Designing a nanobody against a YmaF family protein

Target, a YmaF family protein: MYYNSDILHVHKYCFPTTFDHGHSHRIIGVSSLGIRRGNTHVHCYRGITTVDNGHVHYYKGETGPAIHLPSGGHIHCYKGITTIEDRHRHAYEGTDYPSCP

Starting nanobody, numbered sequentially along the chain: QVQLQESGGGSVQAGGSLTLSCAASGYSLYNSIVGWFRQAPGKENEGVAAILFLLDYPTYADSVKGRFTISRDNAKDTVYLRMNSLKPEDTAIYYCASFRVDYSNYNFDEYWGQGTQVTVSS

In silico complex, binder last:
């Protein structure tokens, strides 16, 4: 049994990119509302990294499925590669914070 | 001072339409996700529609798809929720919320409006 409340929320996220070309950036933002995928759900995300070394990168993607926490609530995994800016790019892999209302 | 101001709520009969507005003052919505959330009596707060303001990327709860449309006006730092084909189960207090990234300290600013009542009769 699932109710709309399980996916009708957003997640805050904040995690670093890989260290490439002498620096890294942070992936920080807030996801979309949940999107139903069979017995689970995912979120879309997109944004701009923090400024580091004089530039930013764009990122976008879809999270992995919900990972339920023993304490209640759930999180999602984020994984991808940024756009190429200043002749390089970064990978990222992280998780978000538990859901907001 | 940062404020979110909702307007446009009221009473309507089933099948009717309303448009809610959420105007931000004291900051820009540029790097925010902005959403409409609602709470009916005895129920948890739930997301209705949200938009990634920068990318004009809306998402909707299944229960409102095809009936509600979220949109933005960048020049006015305002988000709208156009609600068509309203049903009694849409009756709730509707809240606007903004989730803005604070890049200076890698934190989040979360702002909520005071809510606007939508009542759908019959």
């Amino acid at each position: 049994m699932y109710y709309n409340s399980d996916i009708l929320h957003v997640h805050k996220y904040c995690f670093p990119t890989t260290f490439d070309h002498g620096h890294s950036h942070r992936i920080i933002g807030v996801s979309s509302l949940g999107i139903r995928r069979g017995n689970t759900h995912v979120h879309c995300y997109r944004g701009i990294t923090t400024v580091d070394n004089g530039h930013v990168h764009y990122y976008k993607g879809e999270t992995g499925p919900a990972i339920h926490l023993p304490s209640g609530g759930h999180i999602h995994c984020y994984k991808g590669i940024t756009t190429i800016e200043d002749r390089h790019r970064h990978a990222y892999e992280g998780t978000d914070y538990p859901s907001c209302p | 001072q940062v404020q979110l101001q909702e307007s446009g709520g009221g009473s309507v009969q089933a099948g009717g339409s309303l448009t809610l507005s959420c105007a931000a003052s004291g900051y820009s919505l540029y790097n925010s996700i902005v959403g409409w959330f609602r709470q009916a009596p005895g129920k948890e707060n739930e997301g209705v529609a949200a938009i990634l303001f920068l990318l004009d990327y809306p998402t909707y709860a299944d229960s409102v798809k095809g009936r509600f449309t979220i949109s933005r006006d960048n020049a006015k730092d305002t988000v709208y929720l156009r609600m068509n084909s309203l049903k009694p189960e849409d009756t709730a207090i509707y809240y606007c919320a903004s989730f803005r990234v604070d890049y200076s300290n890698y934190n989040f600013d979360e702002y909520w409006g005071q809510g606007t009542q939508v009542t759908v009769s019959s």

All structures and binding outcomes described here are computed, not measured.

1. Does binding to the target get better or worse with the nanobody replacements I33T and Y57F? Result: Better, most likely. Thr33 in CDR1 keeps the contact that isoleucine makes with target Val30 and adds a hydrogen bond to that residue's backbone. Phe57 in CDR2 lies against target Cys44 and Arg46, as tyrosine does. The new hydrogen bond is a plausible source of the gain, though neither replacement is tested alone. This mutant becomes the parent, the design on which further changes are made.

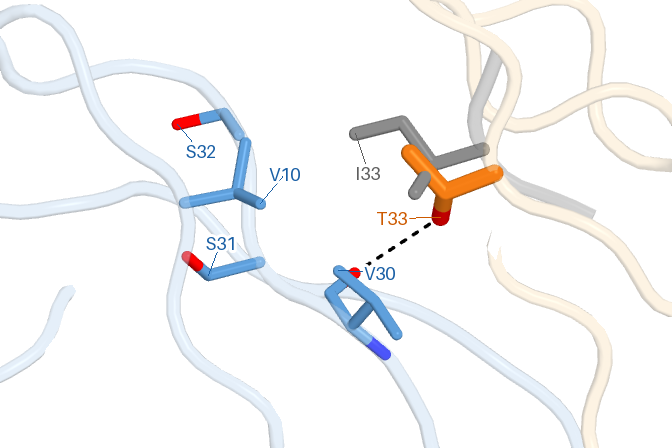
I33T beside target Val30, Ser31 and Ser32, with the old side chain gray, the new one orange and target residues blue. Dashes in these pictures mark polar contacts in a single prediction; the discussion ignores those that don't recur across predictions.

2. How does a mutant with T33Y, F99Y, V101L and F108Q compare with the parent? Result: It probably underperforms by a wide margin. No reliable bound arrangement emerges. In the parent, Phe108 in CDR3 rests on target Lys12, Ile28, Gly29, Val30 and Tyr97, while binder Thr33, Phe99 and Val101 also meet Val30 or Ile28. Polar glutamine may cover this largely nonpolar patch poorly, and the three larger side chains may crowd it. The parent stays.

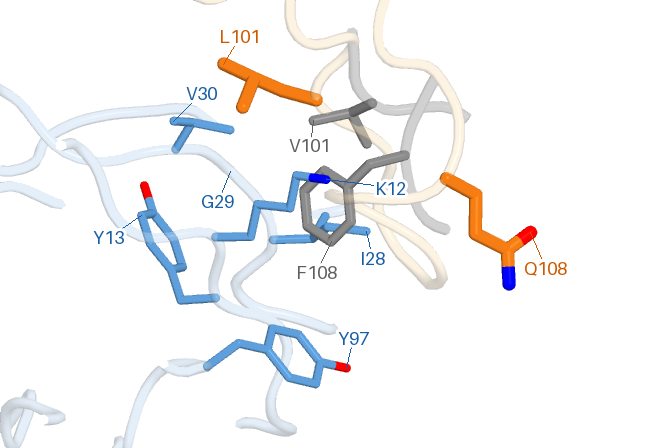
F108Q and V101L, laid onto the parent's pose, near target Lys12, Ile28, Val30 and Tyr97.

3. Would L55G with F108R hurt the nanobody's grip on the target? Result: Yes, it is predicted to weaken binding greatly. The mutant cannot be placed on the target with confidence. Glycine removes the CDR2 side chain that leans on target Arg46, and arginine would bring a positive charge close to target Lys12. Either could be costly, and neither is kept.

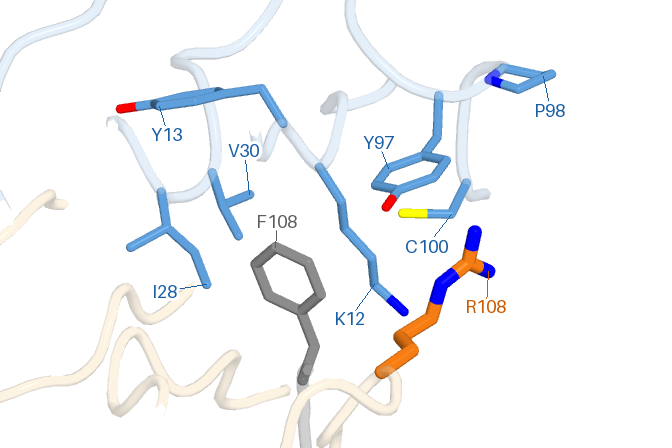
F108R, overlaid on the parent's pose, among target Lys12, Ile28, Val30 and Tyr97.

4. What is the likely effect of F57Y with F108L? Result: Likely a loss in binding. Binder Leu108 still reaches target Lys12 and Gly29, but no longer Ile28, Val30 or Tyr97. The restored Tyr57 touches target Arg46 without Cys44. Leucine is hydrophobic but lacks the broad face of a ring, which suggests that shape matters at position 108 as well as greasiness. The parent is unchanged.

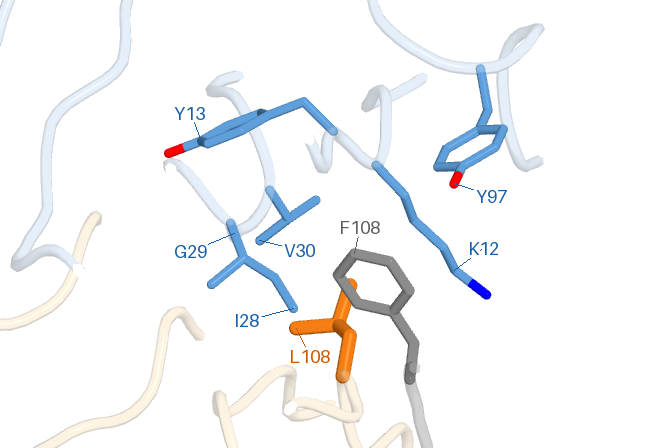
F108L with target Lys12, Ile28, Gly29, Val30 and Tyr97.

5. In brief, what is the effect of L52R, T59A, F99I and Y103F on binding? Result: Strongly negative, by prediction. No dependable complex is found. In CDR2, Arg52 would put a like charge where leucine meets target Arg46, and Ala59 lacks the hydroxyl with which threonine can bond to the backbone of target Leu33. These possible costs cannot be separated from the two CDR3 replacements. All four are dropped.

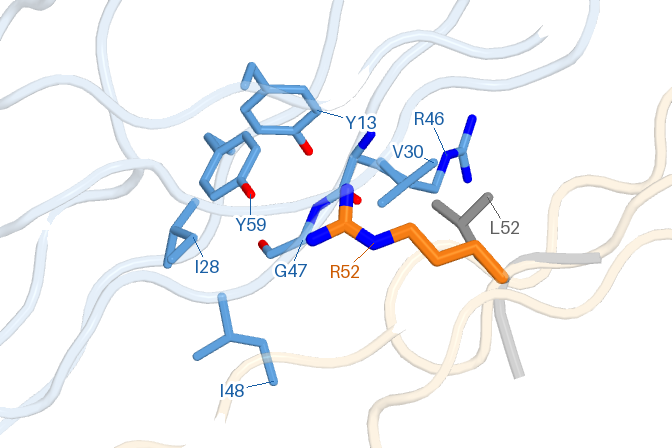
L52R, laid onto the parent's pose, near target Val30, Arg46 and Ile48.

6. Would you expect F57W and Y103K to help the nanobody engage the target? Result: Yes, they are expected to help a great deal. The larger ring of binder Trp57 keeps target Cys44 and Arg46 and extends to Ser32 and Tyr45. In CDR3, Lys103 stays against target Thr50 and trades contact with Ile28 for a hydrogen bond to the Ile48 backbone. These gains appear to outweigh two lost links: the hydrogen bond from binder Thr59 to target Leu33, and the salt bridge from binder Asp62 to target Arg36. This mutant is the new parent.

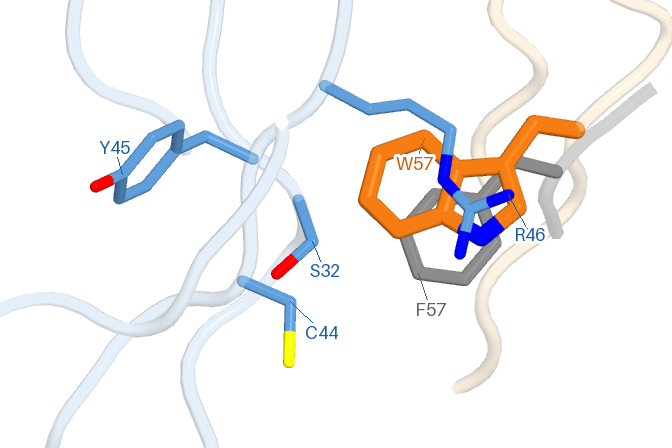
F57W beside target Ser32, Cys44, Tyr45 and Arg46.

7. Is binding better or worse with L52K, F99M, N107Y and F108H? Result: Far worse, most likely. Binder His108 retains only Lys12 of the target patch under phenylalanine, and Met99 keeps target Val10 but loses Val30. Lys52 merely grazes target Arg46, while Tyr107 finds no lasting partner. Thinner hydrophobic cover over target Ile28 to Val30 is a reasonable explanation. The parent stands.

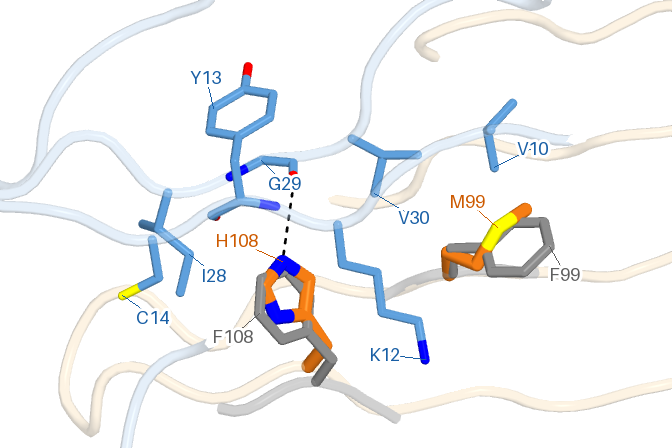
F108H and F99M near target Val10, Lys12, Ile28 and Val30.

8. How does the mutant carrying A50D and D102E measure up to the parent? Result: It probably falls far short. Asp50 in CDR2 forms a salt bridge with target Arg46, but the nanobody shifts: its Leu55 leaves Arg46, and its Trp57 loses target Ser32 and Cys44 while making other contacts. Glu102 in CDR3 has no steady contact. A charge in place of the small alanine seems to cost more in packing than the salt bridge repays. Neither replacement is kept.

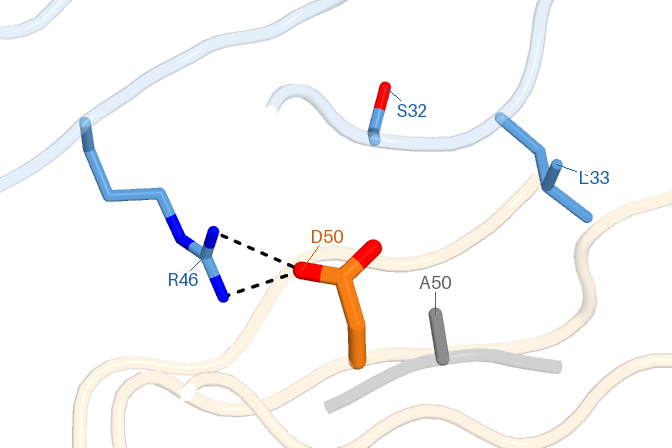
A50D with target Ser32, Leu33 and Arg46.

9. Would D102A with F108T loosen the nanobody's hold? Result: Yes, predicted binding weakens sharply. The modelling settles on no trustworthy arrangement. The parent's Asp102 only brushes target Ile28, whereas its Phe108 spans a broad surface, so exchanging that ring for a small, polar threonine is the likelier cause. The parent remains.

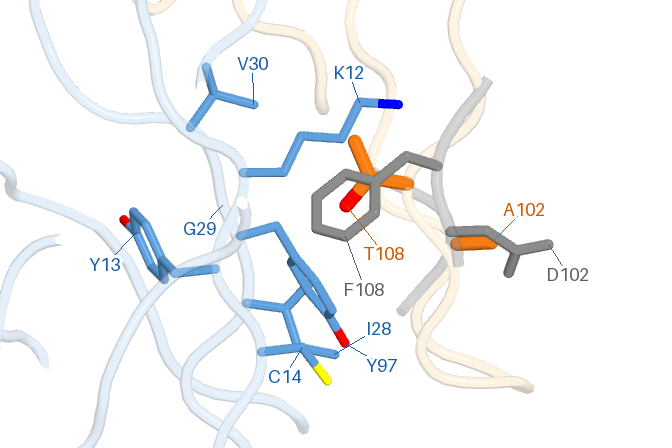
F108T and D102A near target Lys12, Cys14, Ile28 and Tyr97.

10. What is likely to follow from T33P, T59N, V101I and F108I? Result: Likely a loss in binding. Binder Pro33 still meets target Val30, and Asn59 bonds to the backbone of target Leu33. Ile108 gains a backbone hydrogen bond with target Lys12 but gives up Cys14, Val30 and Tyr97, and Ile101 loses target Gly29. The CDR2 leucines also come away from target Arg46 and Ile48. The added hydrogen bonds apparently fail to make up for the lost packing, and the parent stays.

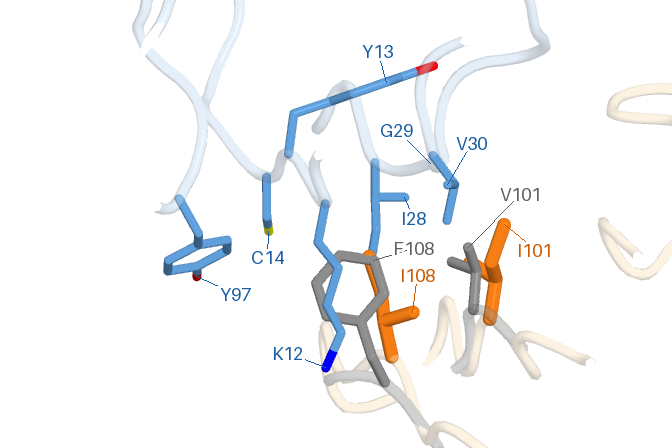
F108I and V101I beside target Lys12, Ile28, Gly29 and Val30.

11. Put briefly, what do L54W and T59P do to binding? Result: The predicted effect is very negative. There is no convincing complex to inspect. In the parent, these CDR2 positions touch target Ile48 and Ser32, respectively. Tryptophan may be too bulky at the first, and proline, which restricts the backbone and removes its amide hydrogen, may distort the second. Both are discarded.

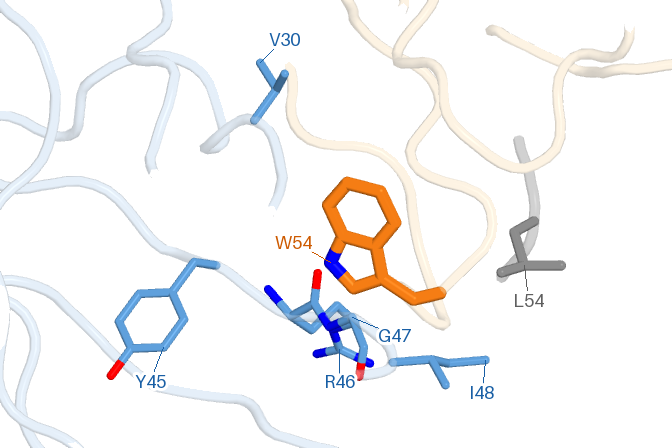
L54W, overlaid on the parent's pose, near target Arg46, Gly47 and Ile48.

12. Should W57D, F99R, Y106L and N107I help the nanobody engage the target? Result: No, they are expected to hinder it severely. The mutant's placement is uncertain. Asp57 strips away the ring that covers target Cys44 to Arg46, and Arg99 brings a charge to where phenylalanine meets target Val10 and Val30. Both plausibly spoil nonpolar contact, though the other two replacements may contribute. The parent is retained.

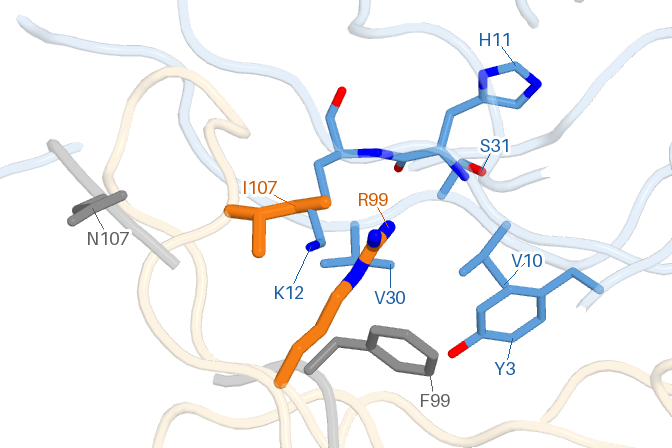
F99R and N107I, laid onto the parent's pose, with target Val10, Lys12 and Val30.

13. Does binding get worse or better with L54K, F99I, S104R and Y106I? Result: Better, most likely. Binder Ile99 keeps target Val30 and exchanges Val10 for Asn4 and Ser5 in the helix near the N-terminus. Binder Phe37 and Ala97 also gain contacts with that helix, and Thr59 regains its bond to target Leu33. Ile106 lies on target Arg26 and Ile28, leaving Cys14 and Thr50. Lys54 only skims target Ile48, and Arg104 has no steady partner. Closer engagement of the helix may explain the gain. F99I also appears in mutant 5, so it is evidently tolerated in different company. All four replacements pass into the new parent.

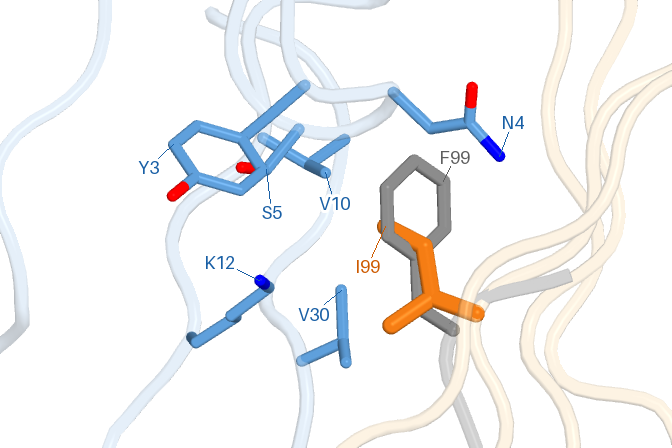
F99I among target Asn4, Ser5, Val10 and Val30.

14. How does a mutant with T33R and L55D fare against the parent? Result: It probably underperforms. Locally, both look attractive: binder Arg33 bonds to the backbone of target Val30 and Ser31, and Asp55 adds a salt bridge to target Arg46. Framework contacts with target Ile7 and Leu8 rearrange, with both gains and losses. The contacts do not clearly explain the outcome, although drawing charged groups out of water can be costly. The parent stays.

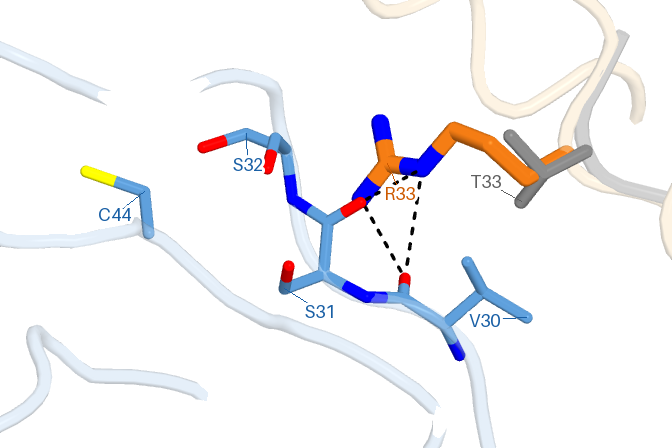
T33R beside target Val30, Ser31, Ser32 and Cys44.

15. Would L29F, N31Y, F53V and K103Y hurt the nanobody's grip? Result: No, predicted binding holds about steady. Binder positions 29 and 31 in CDR1 and 53 in CDR2 make no lasting target contact before or after. Tyr103 keeps target Ile28 and swaps the hydrogen bond to Ile48 for contact with Thr50, perhaps an even trade. With no clear gain, the parent is kept.

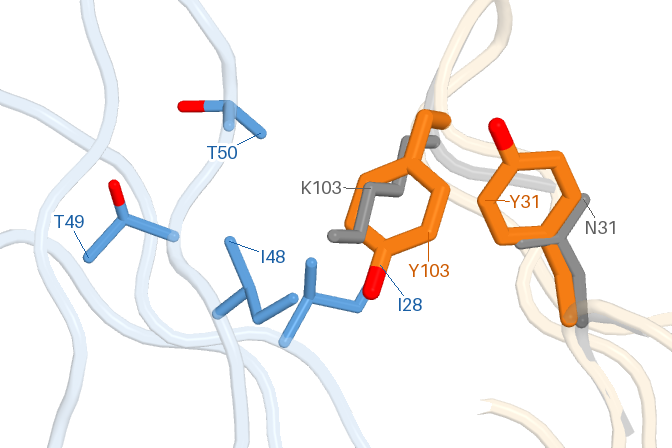
K103Y and N31Y, shown with target Ile28, Ile48, Thr49 and Thr50.

16. What is the likely effect of A50T with K54P? Result: Likely a large loss in binding. Binder Thr50 touches target Leu33 as alanine does, and Pro54 makes fuller contact with target Ile48 than lysine. The framework rearranges much as in mutant 14, with binder Phe37 and Asn45 leaving target Ile7. Crowding at position 50 or a stiffened CDR2 could be responsible, but the contacts hardly account for so large a drop. Neither replacement is adopted.

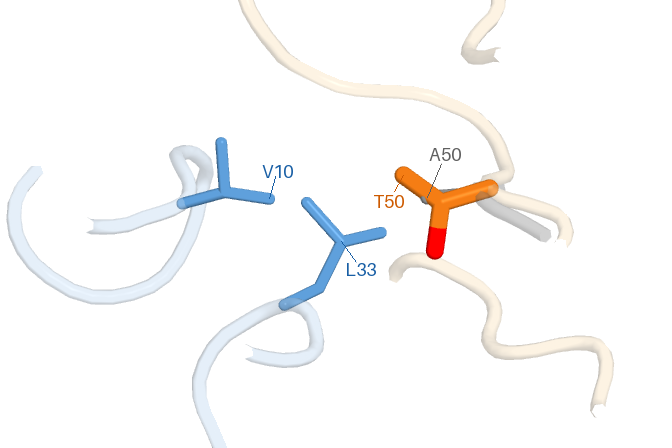
A50T with target Val10 and Leu33.

The best design overall is mutant 13, which is predicted to bind far better than the starting nanobody. Relative to the start, it carries I33T, L54K, Y57W, F99I, Y103K, S104R and Y106I.

Final nanobody: QVQLQESGGGSVQAGGSLTLSCAASGYSLYNSTVGWFRQAPGKENEGVAAILFKLDWPTYADSVKGRFTISRDNAKDTVYLRMNSLKPEDTAIYYCASIRVDKRNINFDEYWGQGTQVTVSS

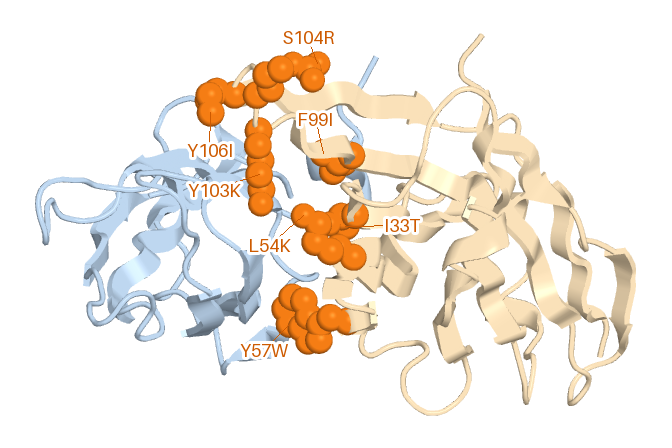
The whole final complex, with the target pale blue, the nanobody pale orange and the side chains that differ from the start as orange spheres.

Against this target, the predictions favor hydrophobic cover over the strand from Ile28 to Val30. Binder Ile99, Val101, Ile106 and Phe108 supply it, helped by the compact Thr33. Phenylalanine looks especially worth keeping at 108, where it also reaches target Lys12 and Tyr97. Every mutant that replaces it fares worse, always alongside other changes, and those with leucine or isoleucine suffer least.

Around target Ser32 and Cys44 to Arg46, the predictions favor a broad aromatic ring at binder position 57, leucines at 52 and 55, a small alanine at 50, and a threonine at 59 that can bond to the target backbone. At binder position 103, lysine and tyrosine both seem acceptable. The target's N-terminal helix is held in the final model by framework residues, including Phe37 and Trp112, and by the base of CDR3. Binder Asp62 and Glu110 add salt bridges to target Arg36 and Lys12.

The predictions argue against new charges at binder positions 33, 50, 52, 55, 57, 99 and 108, and against prolines at 33, 54 and 59, although all of this evidence comes from combined replacements. An extra salt bridge or hydrogen bond does not by itself signal a better design, so judge it together with the packing that is kept or lost around it.